# Side-chain swaps in a minibinder against a Knr4/Smi1-like protein

A lone lysine stands among the acidic, polar and aromatic side chains of the site studied here, on a Knr4/Smi1-like domain-containing protein.

Target sequence: MWVNLLEEIRKTEAKYGDELNSPVTDQEIRNFEEAVLGKFPVNEIPSGYKKFLQTVNGLDFNGLVIYGLDQELLREENDEEVYGFIETNEQWHENDEQKKYLFFGDSDTAWYCLDVIKNEYLELDKPSGTPMNKFDDFNVMLADALKVSLDN

Starting minibinder, 86 residues: MTDEEFAERIRIYLEKKPRFRETGEGVSREDVADAPFMDEEDYAFLEKARELRAKAERYKEEGDLRRARKYLRRALRQVFIAFLRR

Computed backbone of the complex, before any changes:
């Protein structure tokens, strides 16, 4: 579903001499999941997000940001620009009303998140926080976000 | 994005967060020194936004408009984090 859209983004970036971020290793994913489950009230990380990270460690394309592993969780330091999942969620959670969400990314106009109480994947209007769309699962949400970024 | 688009997006967000004012060039510690709700993190995000906007301007001068837009969006993101995380 979203894999083809991500490859279109890769092709677009390559035309301008840019590369997408390196994939995350299996060990880094396990360490990341342990850290997330220790800090946030979720039982698991969506398998679609793990697959995304194993393809690219976060994305910053055409206004869309999808978070990746925080730098301290990577085995080797690199200079790739990644908005860390944990750090970014901690920033958004400075607003207590946003603590009910686990955020996976955002754009100029939208937050893409999981409502951890209702177990619903949502697009929220930025900055109002109004739910604008509901997705069946993480993969559908990611595909929609990537498609919007390609249409910008 | 253009400088005008950047300023417009800042103005829209400031209407939702009335604690801050924006001049269209970014917001610095000196520009908002009397704001009673600003802390060191707020200033750090706004300082980063100023740096990213300067980088965007350098790309624009080199004719690399794609990277100029990328860094303007990154600058805008820093301002939004400062304002929307509260």
């Amino acid at each position: 579903m979203w894999v083809n859209l991500l490859e279109e983004i890769r092709k677009t970036e390559a035309k301008y001499g840019d590369e997408l971020n390196s994939p995350v290793t299996d060990q880094e994913i396990r360490n990341f999941e342990e850290a997330v489950l220790g800090k946030f009230p979720v039982n698991e990380i969506p398998s679609g997000y793990k697959k995304f990270l194993q393809t690219v460690n976060g994305l910053d394309f055409n206004g869309l940001v999808i978070y990746g592993l925080d730098q301290e969780l990577l085995r080797e330091e690199n200079d790739e620009e990644v908005y860390g999942f944990i750090e970014t969620n901690e920033q958004w959670h400075e607003n207590d009303e946003q603590k009910k969400y686990l955020f996976f990314g955002d754009s100029d106009t939208a937050w893409y998140c999981l409502d951890v109480i209702k177990n619903e994947y949502l697009e929220l209007d930025k900055p109002s926080g109004t739910p604008m769309n509901k997705f069946d699962d993480f993969n559908v949400m990611l595909a929609d976000a990537l498609k919007v970024s390609l249409d910008n | 994005m253009t400088d005008e688009e950047f300023a417009e997006r800042i103005r829209i967000y400031l209407e939702k967060k009335p604690r801050f004012r924006e001049t269209g060039e970014g917001v610095s510690r000196e520009d908002v020194a009397d704001a009673p709700f600003m802390d060191e993190e707020d200033y750090a995000f706004l300082e980063k936004a100023r740096e990213l906007r300067a980088k965007a301007e350098r790309y624009k001068e080199e004719g690399d408009l794609r990277r100029a837009r990328k860094y303007l969006r990154r600058a805008l993101r820093q301002v939004f984090i400062a304002f929307l995380r509260r």

All structures and binding outcomes below were predicted by computer, and none was measured.

The binder met the target mainly through helix 3, which ran from the target's E13 and Y16, past its N62 and Y83, to its W92 and E94. Each step made one or more swaps in the parent, meaning the best design so far, and was compared with it.

## Step 1: R77→M

Binder R77, in helix 3, lay against the target's V65 and Y83 and formed a salt bridge with D106, close to the like charge of K126. Under R77→M, predicted affinity moved downward. The variant could not be placed on the target reliably, so its contacts were unknown. This parent may have relied on the arginine to hold its position, and the swap was dropped.

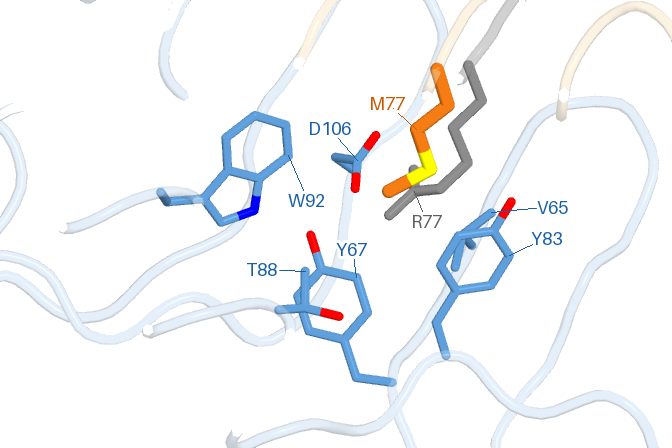
R77→M near target V65, Y83 and D106, with the old side chain in gray, the new one in orange and target residues in blue. Only one of the repeated predictions is pictured each time, with dashes for its possible hydrogen bonds; a bond that most other predictions lack is treated as absent in the text.

## Step 2: R66→Y

Earlier in helix 3, R66 paired with the target's E13 and D18 and rested on Y16. Engineered into the parent, R66→Y tightened modelled binding and was carried forward. The tyrosine lay against target E13 and Y16 and hydrogen-bonded to E13, while binder K70 took over the salt bridges to E13 and D18. The design probably gained an aromatic contact without giving up its charge pairing.

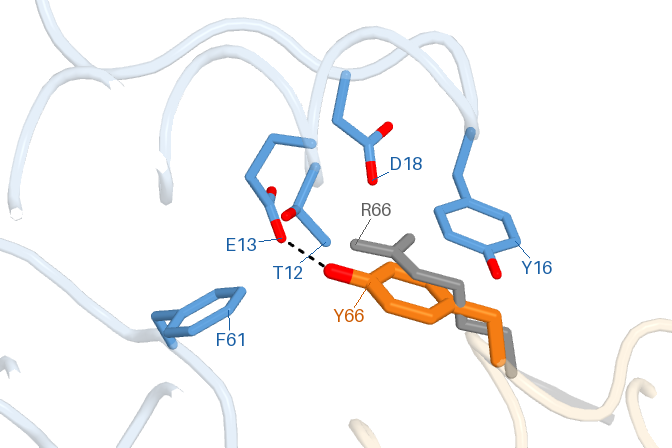
R66→Y beside target T12, E13, Y16 and D18.

## Step 3: R67→Y

The neighboring R67 hydrogen-bonded to the backbone of target Y16 and formed a salt bridge with D18. The swap left the predicted complex about as stable as before. Tyrosine touched target D18 and hydrogen-bonded to it, perhaps making up for the lost arginine contacts. The parent kept R67.

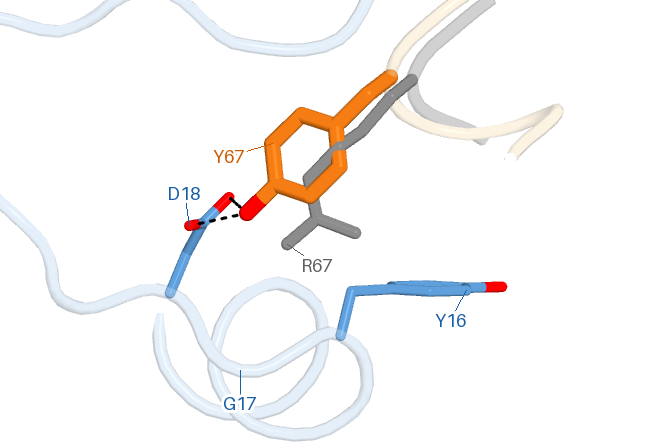
R67→Y beside target Y16, G17 and D18.

## Step 4: F45→Y

F45, in binder helix 2, only grazed the target's Q91. Against the parent, F45→Y was computed to be roughly equivalent and was not kept. The added hydroxyl hydrogen-bonded to Q91, but such a bond at an interface edge may gain little over bonding to water.

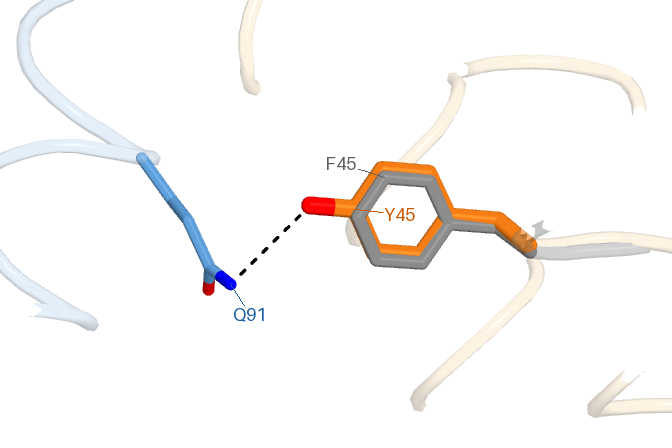
F45→Y next to target Q91.

## Step 5: R67→A/R77→S

These helix 3 arginines held separate patches of the target, R67 at Y16 and D18, and R77 at V65, Y83 and D106. Under the double swap, predicted affinity fell steeply, and the parent stood. A67 had no lasting contact, while S77 touched and hydrogen-bonded to target Y83 but no longer reached D106. Losing salt bridges at both patches was a plausible cause, though neither swap was tested alone.

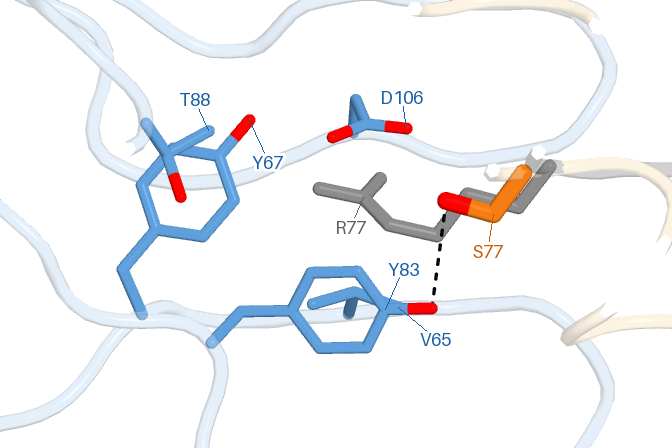
R77→S among target V65, Y83 and D106.

## Step 6: Y66→E

Binder Y66 lay against the target's E13 and Y16, with a hydrogen bond to E13. Built into the parent, Y66→E greatly loosened modelled binding and was discarded. Glutamate kept only the contact with Y16. It removed the ring and put a negative charge near the target's E13 and D18, which likely repelled it.

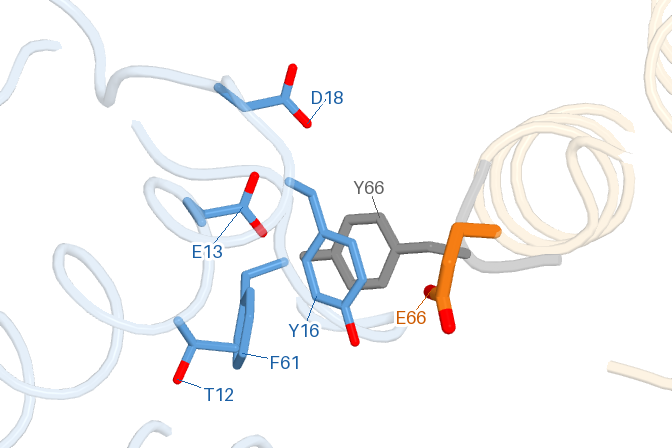
Y66→E beside target E13, Y16 and D18.

## Step 7: Y71→A/R86→Q

Y71 in helix 3 brushed the target's E81, and R86 at the binder's tail made a backbone hydrogen bond to target N95. Together the swaps left the predicted stability of the complex essentially unchanged. Neither new residue held a steady contact, and binder F80 shifted toward the target's W92, W111 and P127. Both old side chains appeared dispensable here, but the parent was retained.

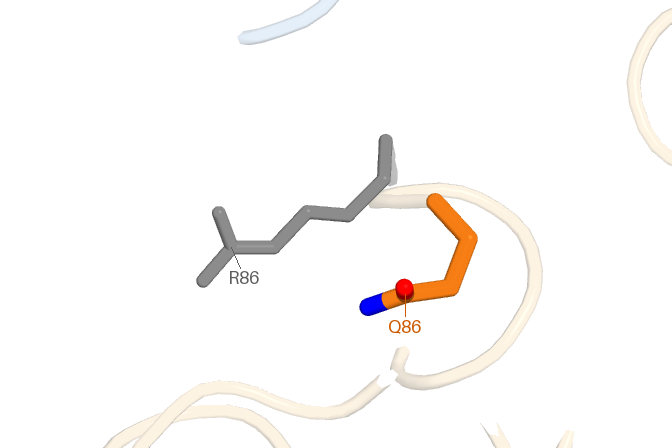
R86→Q, with the old binder laid onto the new pose and no target residue near enough to draw.

## Step 8: L84→Q/R85→S

At the end of helix 3, L84 nestled against the target's W111, K126 and P127. Binder R85 formed a salt bridge with target E94 and a backbone hydrogen bond with N95. Compared with the parent, the pair came out about even in the prediction and was not adopted. Q84 moved onto target W92, and S85 scarcely reached E94. New packing by binder F80 on the target's W92 and W111 may have offset the losses.

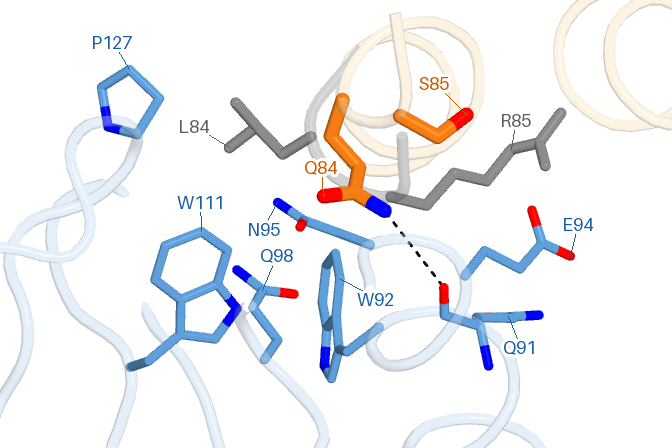
L84→Q/R85→S near target W92, E94, N95, W111 and P127.

## Step 9: R9→K

R9, in binder helix 1, made glancing contact with the target's D108 and T109. Under R9→K, predicted affinity hardly moved, so R9 stayed. Lysine found no steady partner, but it preserved the charge, and there was probably little contact to lose.

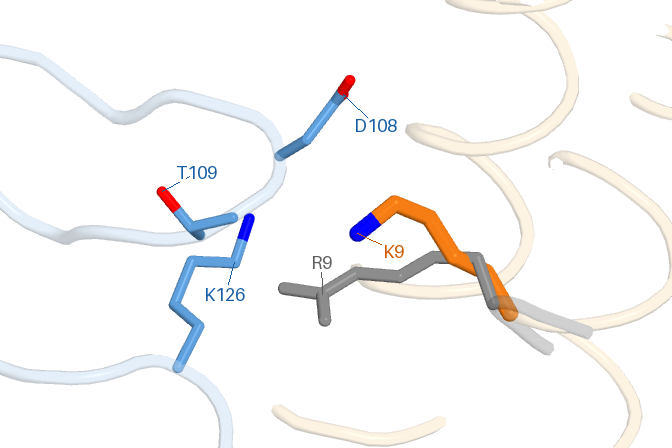
R9→K near target D108, T109 and K126.

## Step 10: F80→P

F80, in helix 3, leaned on the target's D108 and K126. Introduced into the parent, F80→P sharply weakened computed binding and was rejected. Proline made no lasting contact, and binder R86 lost its hydrogen bond to target N95. Proline lacks the amide hydrogen that a helix needs, so it probably distorted the end of the main binding helix.

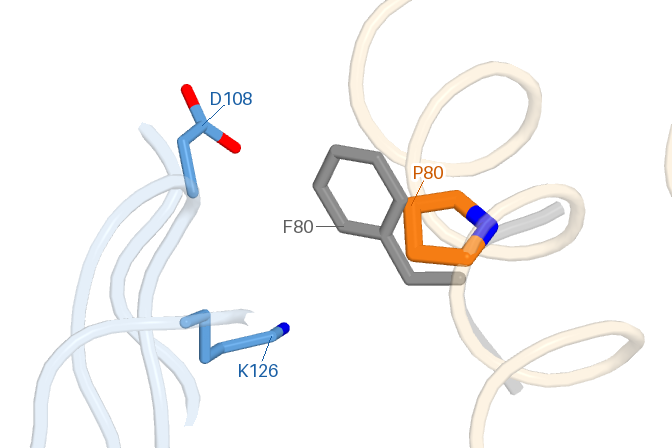
F80→P beside target D108 and K126.

## Step 11: R77→P

A turn earlier, R77 still lay across the target's V65 and Y83 and paired with D106. The swap strongly destabilized the predicted complex, and the parent stood. No dependable bound arrangement emerged. Proline presumably both removed the arginine's contacts and disturbed the helix that carried most of the others.

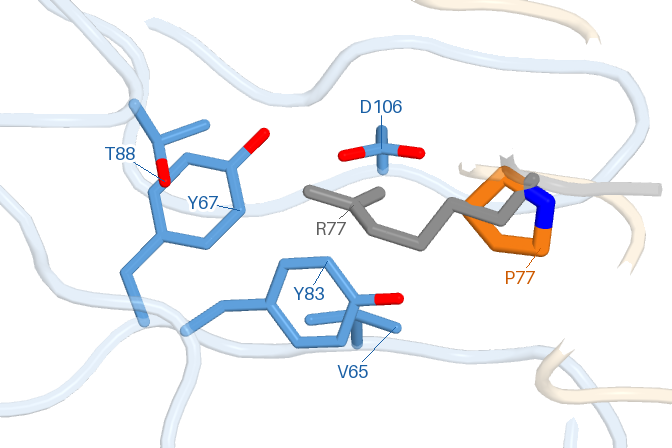
R77→P among target V65, Y83 and D106.

## Step 12: R73→Y

R73, in helix 3, covered the target's N62 and G63, hydrogen-bonded to the side chain and backbone of N62, and formed a salt bridge with D108. Against the parent, R73→Y was predicted to bind better, and it joined Y66 in the new parent. Tyrosine lay against target N62, G63 and D108 without those polar bonds. A flat ring may suit the surface over a glycine, or the spot may simply prefer a neutral residue. The contacts did not settle this.

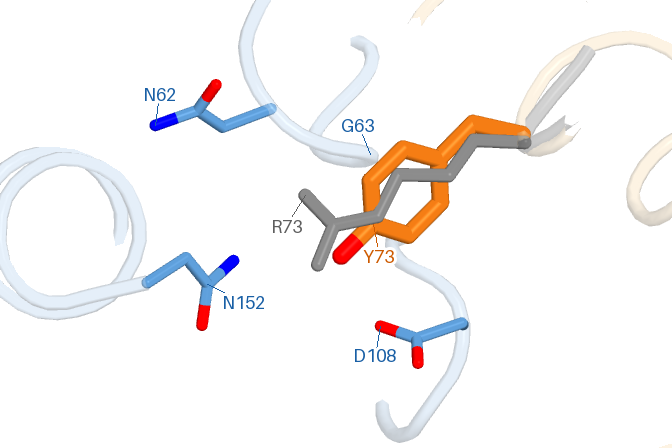
R73→Y beside target N62, G63, D108 and N152.

## Step 13: R67→M/F80→E

Binder R67 engaged the target's Y16 and D18, while binder F80 rested on D108 and K126. Under the two swaps, predicted affinity stayed about level, and neither was kept. M67 only skimmed D18. E80 formed a salt bridge with target K126 but also approached the negative D106, so gains and losses may have cancelled.

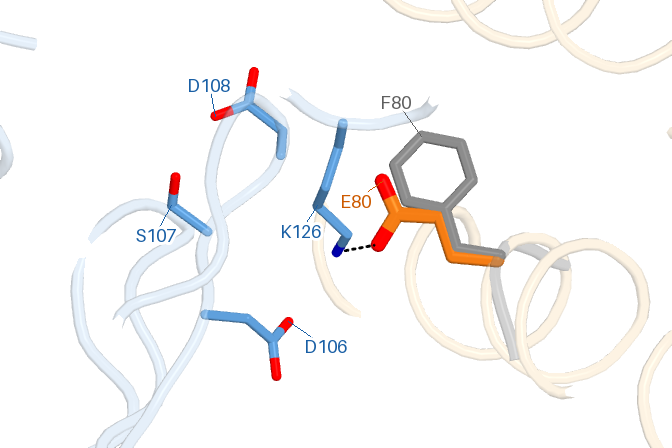
F80→E near target D106, D108 and K126.

## Step 14: F6→R/F80→D

F6, in helix 1, had no steady contact with the target, and F80 again began on the target's D108 and K126. Engineered into the parent, F6→R/F80→D tightened modelled binding by a wide margin, and both swaps were carried forward.

R6 just reached target N95. D80 lay against target K126 and formed a salt bridge with it, despite the nearby like charge of D108. Helix 1 also engaged differently: binder I10 and L14 settled on target P127, and binder K17 replaced R9 in pairing with D108. Removing the bulky rings may have let that helix sit closer. Neither swap could be credited alone, and the K126 salt bridge was unlikely to be the whole explanation, since E80 had formed one too.

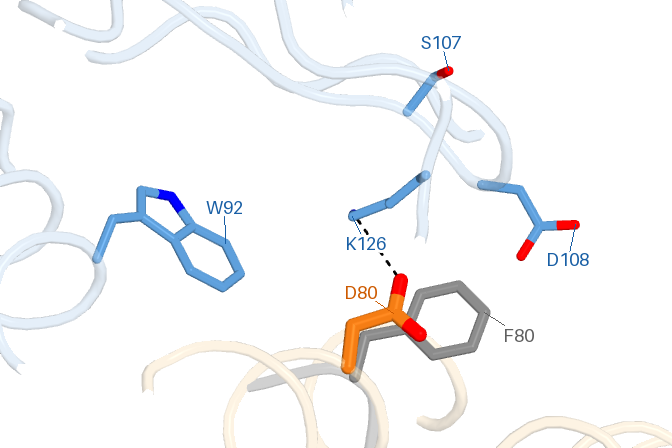
F80→D near target W92, D108 and K126.

## Step 15: R77→M

In the new parent, R77 still contacted the target's V65, Y83 and D106. This time R77→M left the predicted complex about as stable, and it was not adopted. Methionine lay against target Y83 and D106 without a salt bridge. The same swap had hurt in step 1, which suggested that contacts acquired since then had made the binder less dependent on this arginine.

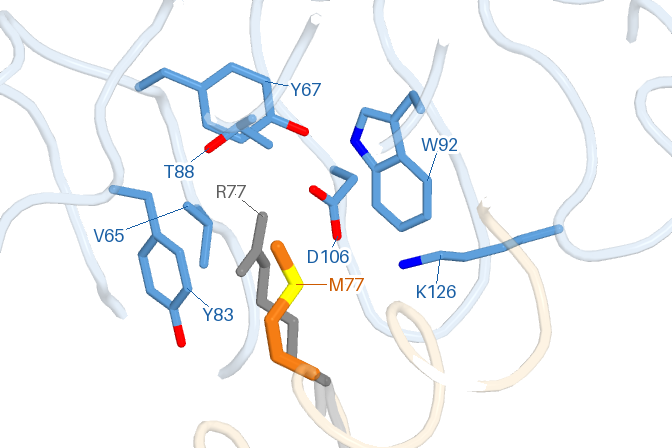
R77→M among target V65, Y83, D106 and K126.

## Step 16: R85→Y

R85 now stretched over the target's Q91, W92 and E94, pairing with E94 and bonding backbone to backbone with N95. Relative to the parent, R85→Y was computed to bind worse and was dropped. Tyrosine kept the Q91, W92 and N95 contacts but lost E94, and binder I81 came off target W92. Serine had been tolerated without the salt bridge in step 8, in another parent and with a second swap, so the ring's bulk may have mattered alongside the lost charge.

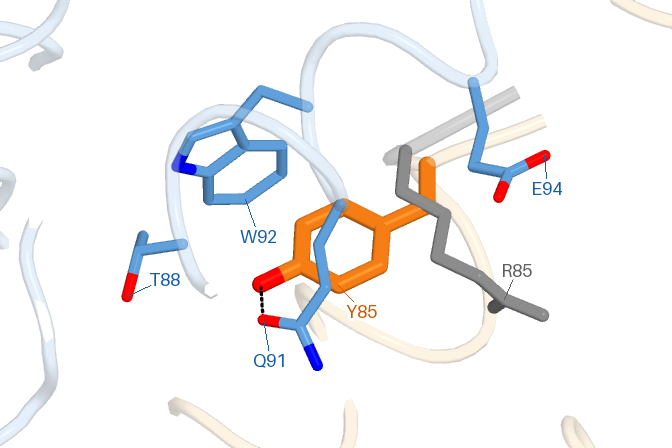
R85→Y beside target Q91, W92 and E94.

## Step 17: L65→E

L65 sat in helix 3 without a regular partner on the target. Under L65→E, expected affinity was little changed, and the parent stood. Glutamate made no steady contact either, which probably explained the tolerance, although neighboring Y66 lost its packing against the target's T12 and E13.

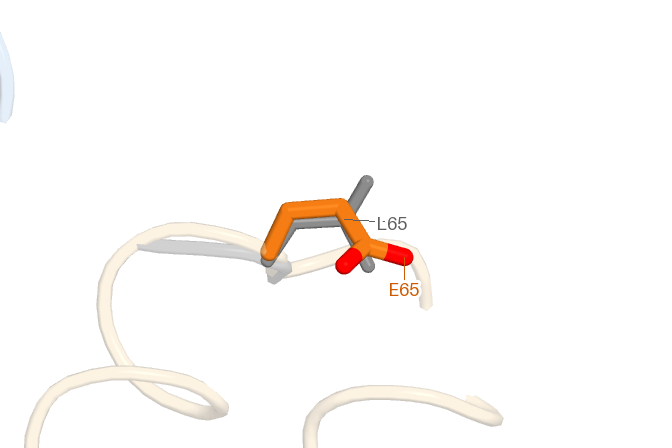
L65→E, with no target residue close enough to draw.

## Step 18: R6→H/Y73→N

Binder R6 lightly touched target N95. Binder Y73 covered the target's N62, G63 and D108 and, in this parent, hydrogen-bonded to N152. Placed in the parent, the pair roughly preserved predicted binding and was not taken up. H6 still brushed N95, while N73 retained only the G63 contact. The ring thus seemed inessential here, hinting that step 12 owed something to the removal of arginine.

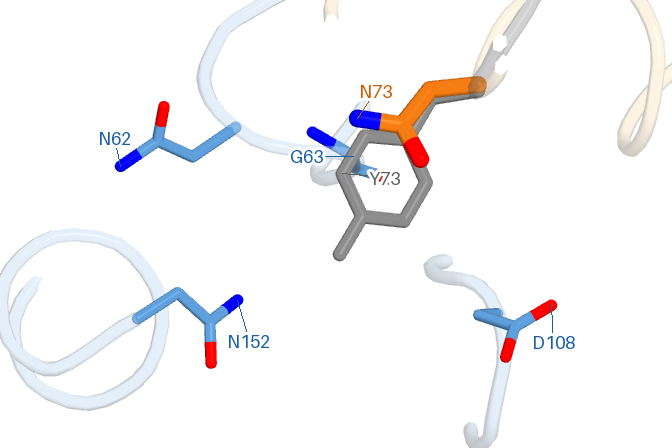
Y73→N beside target N62, G63, D108 and N152.

## The resulting design

The best design was the parent established in step 14, carrying F6→R/R66→Y/R73→Y/F80→D. It was predicted to bind far better than the start.

Final sequence: MTDEERAERIRIYLEKKPRFRETGEGVSREDVADAPFMDEEDYAFLEKARELRAKAERYKEEGDLYRARKYLYRALRQVDIAFLRR

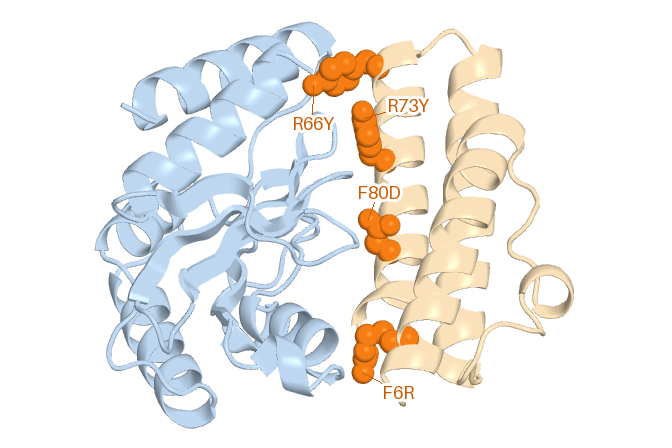
The whole final complex, with the target in pale blue, the binder in pale orange and the side chains that differ from the start as orange spheres.

## What this target wants from a binder

The predictions favored an unbroken helix 3 that combined positive charge with close packing. At one end, tyrosine was the best residue tried at binder position 66, against the target's E13 and Y16, with binder R67 and K70 pairing with the nearby acids. In the middle, binder R74 met target D60 and E81, and binder R77 met D106 while lying on Y83. Methionine matched that arginine only in a stronger parent. Position 73 favored a neutral side chain, with tyrosine outranking arginine and asparagine tolerated in a double swap.

At the other end, the favored design placed binder D80 against target K126, a change tested only together with F6→R. Hydrophobic binder residues I81 and L84 covered the target's W92 and W111, and I10, Y13 and L14 from helix 1 gathered on its P127. Binder R85 paired with target E94.

The predictions argued against proline at binder positions 77 or 80, glutamate at 66, tyrosine at 85, and shortening R67 and R77 together. Swaps at the peripheral positions 9, 45, 65, 71 and 86 made little predicted difference.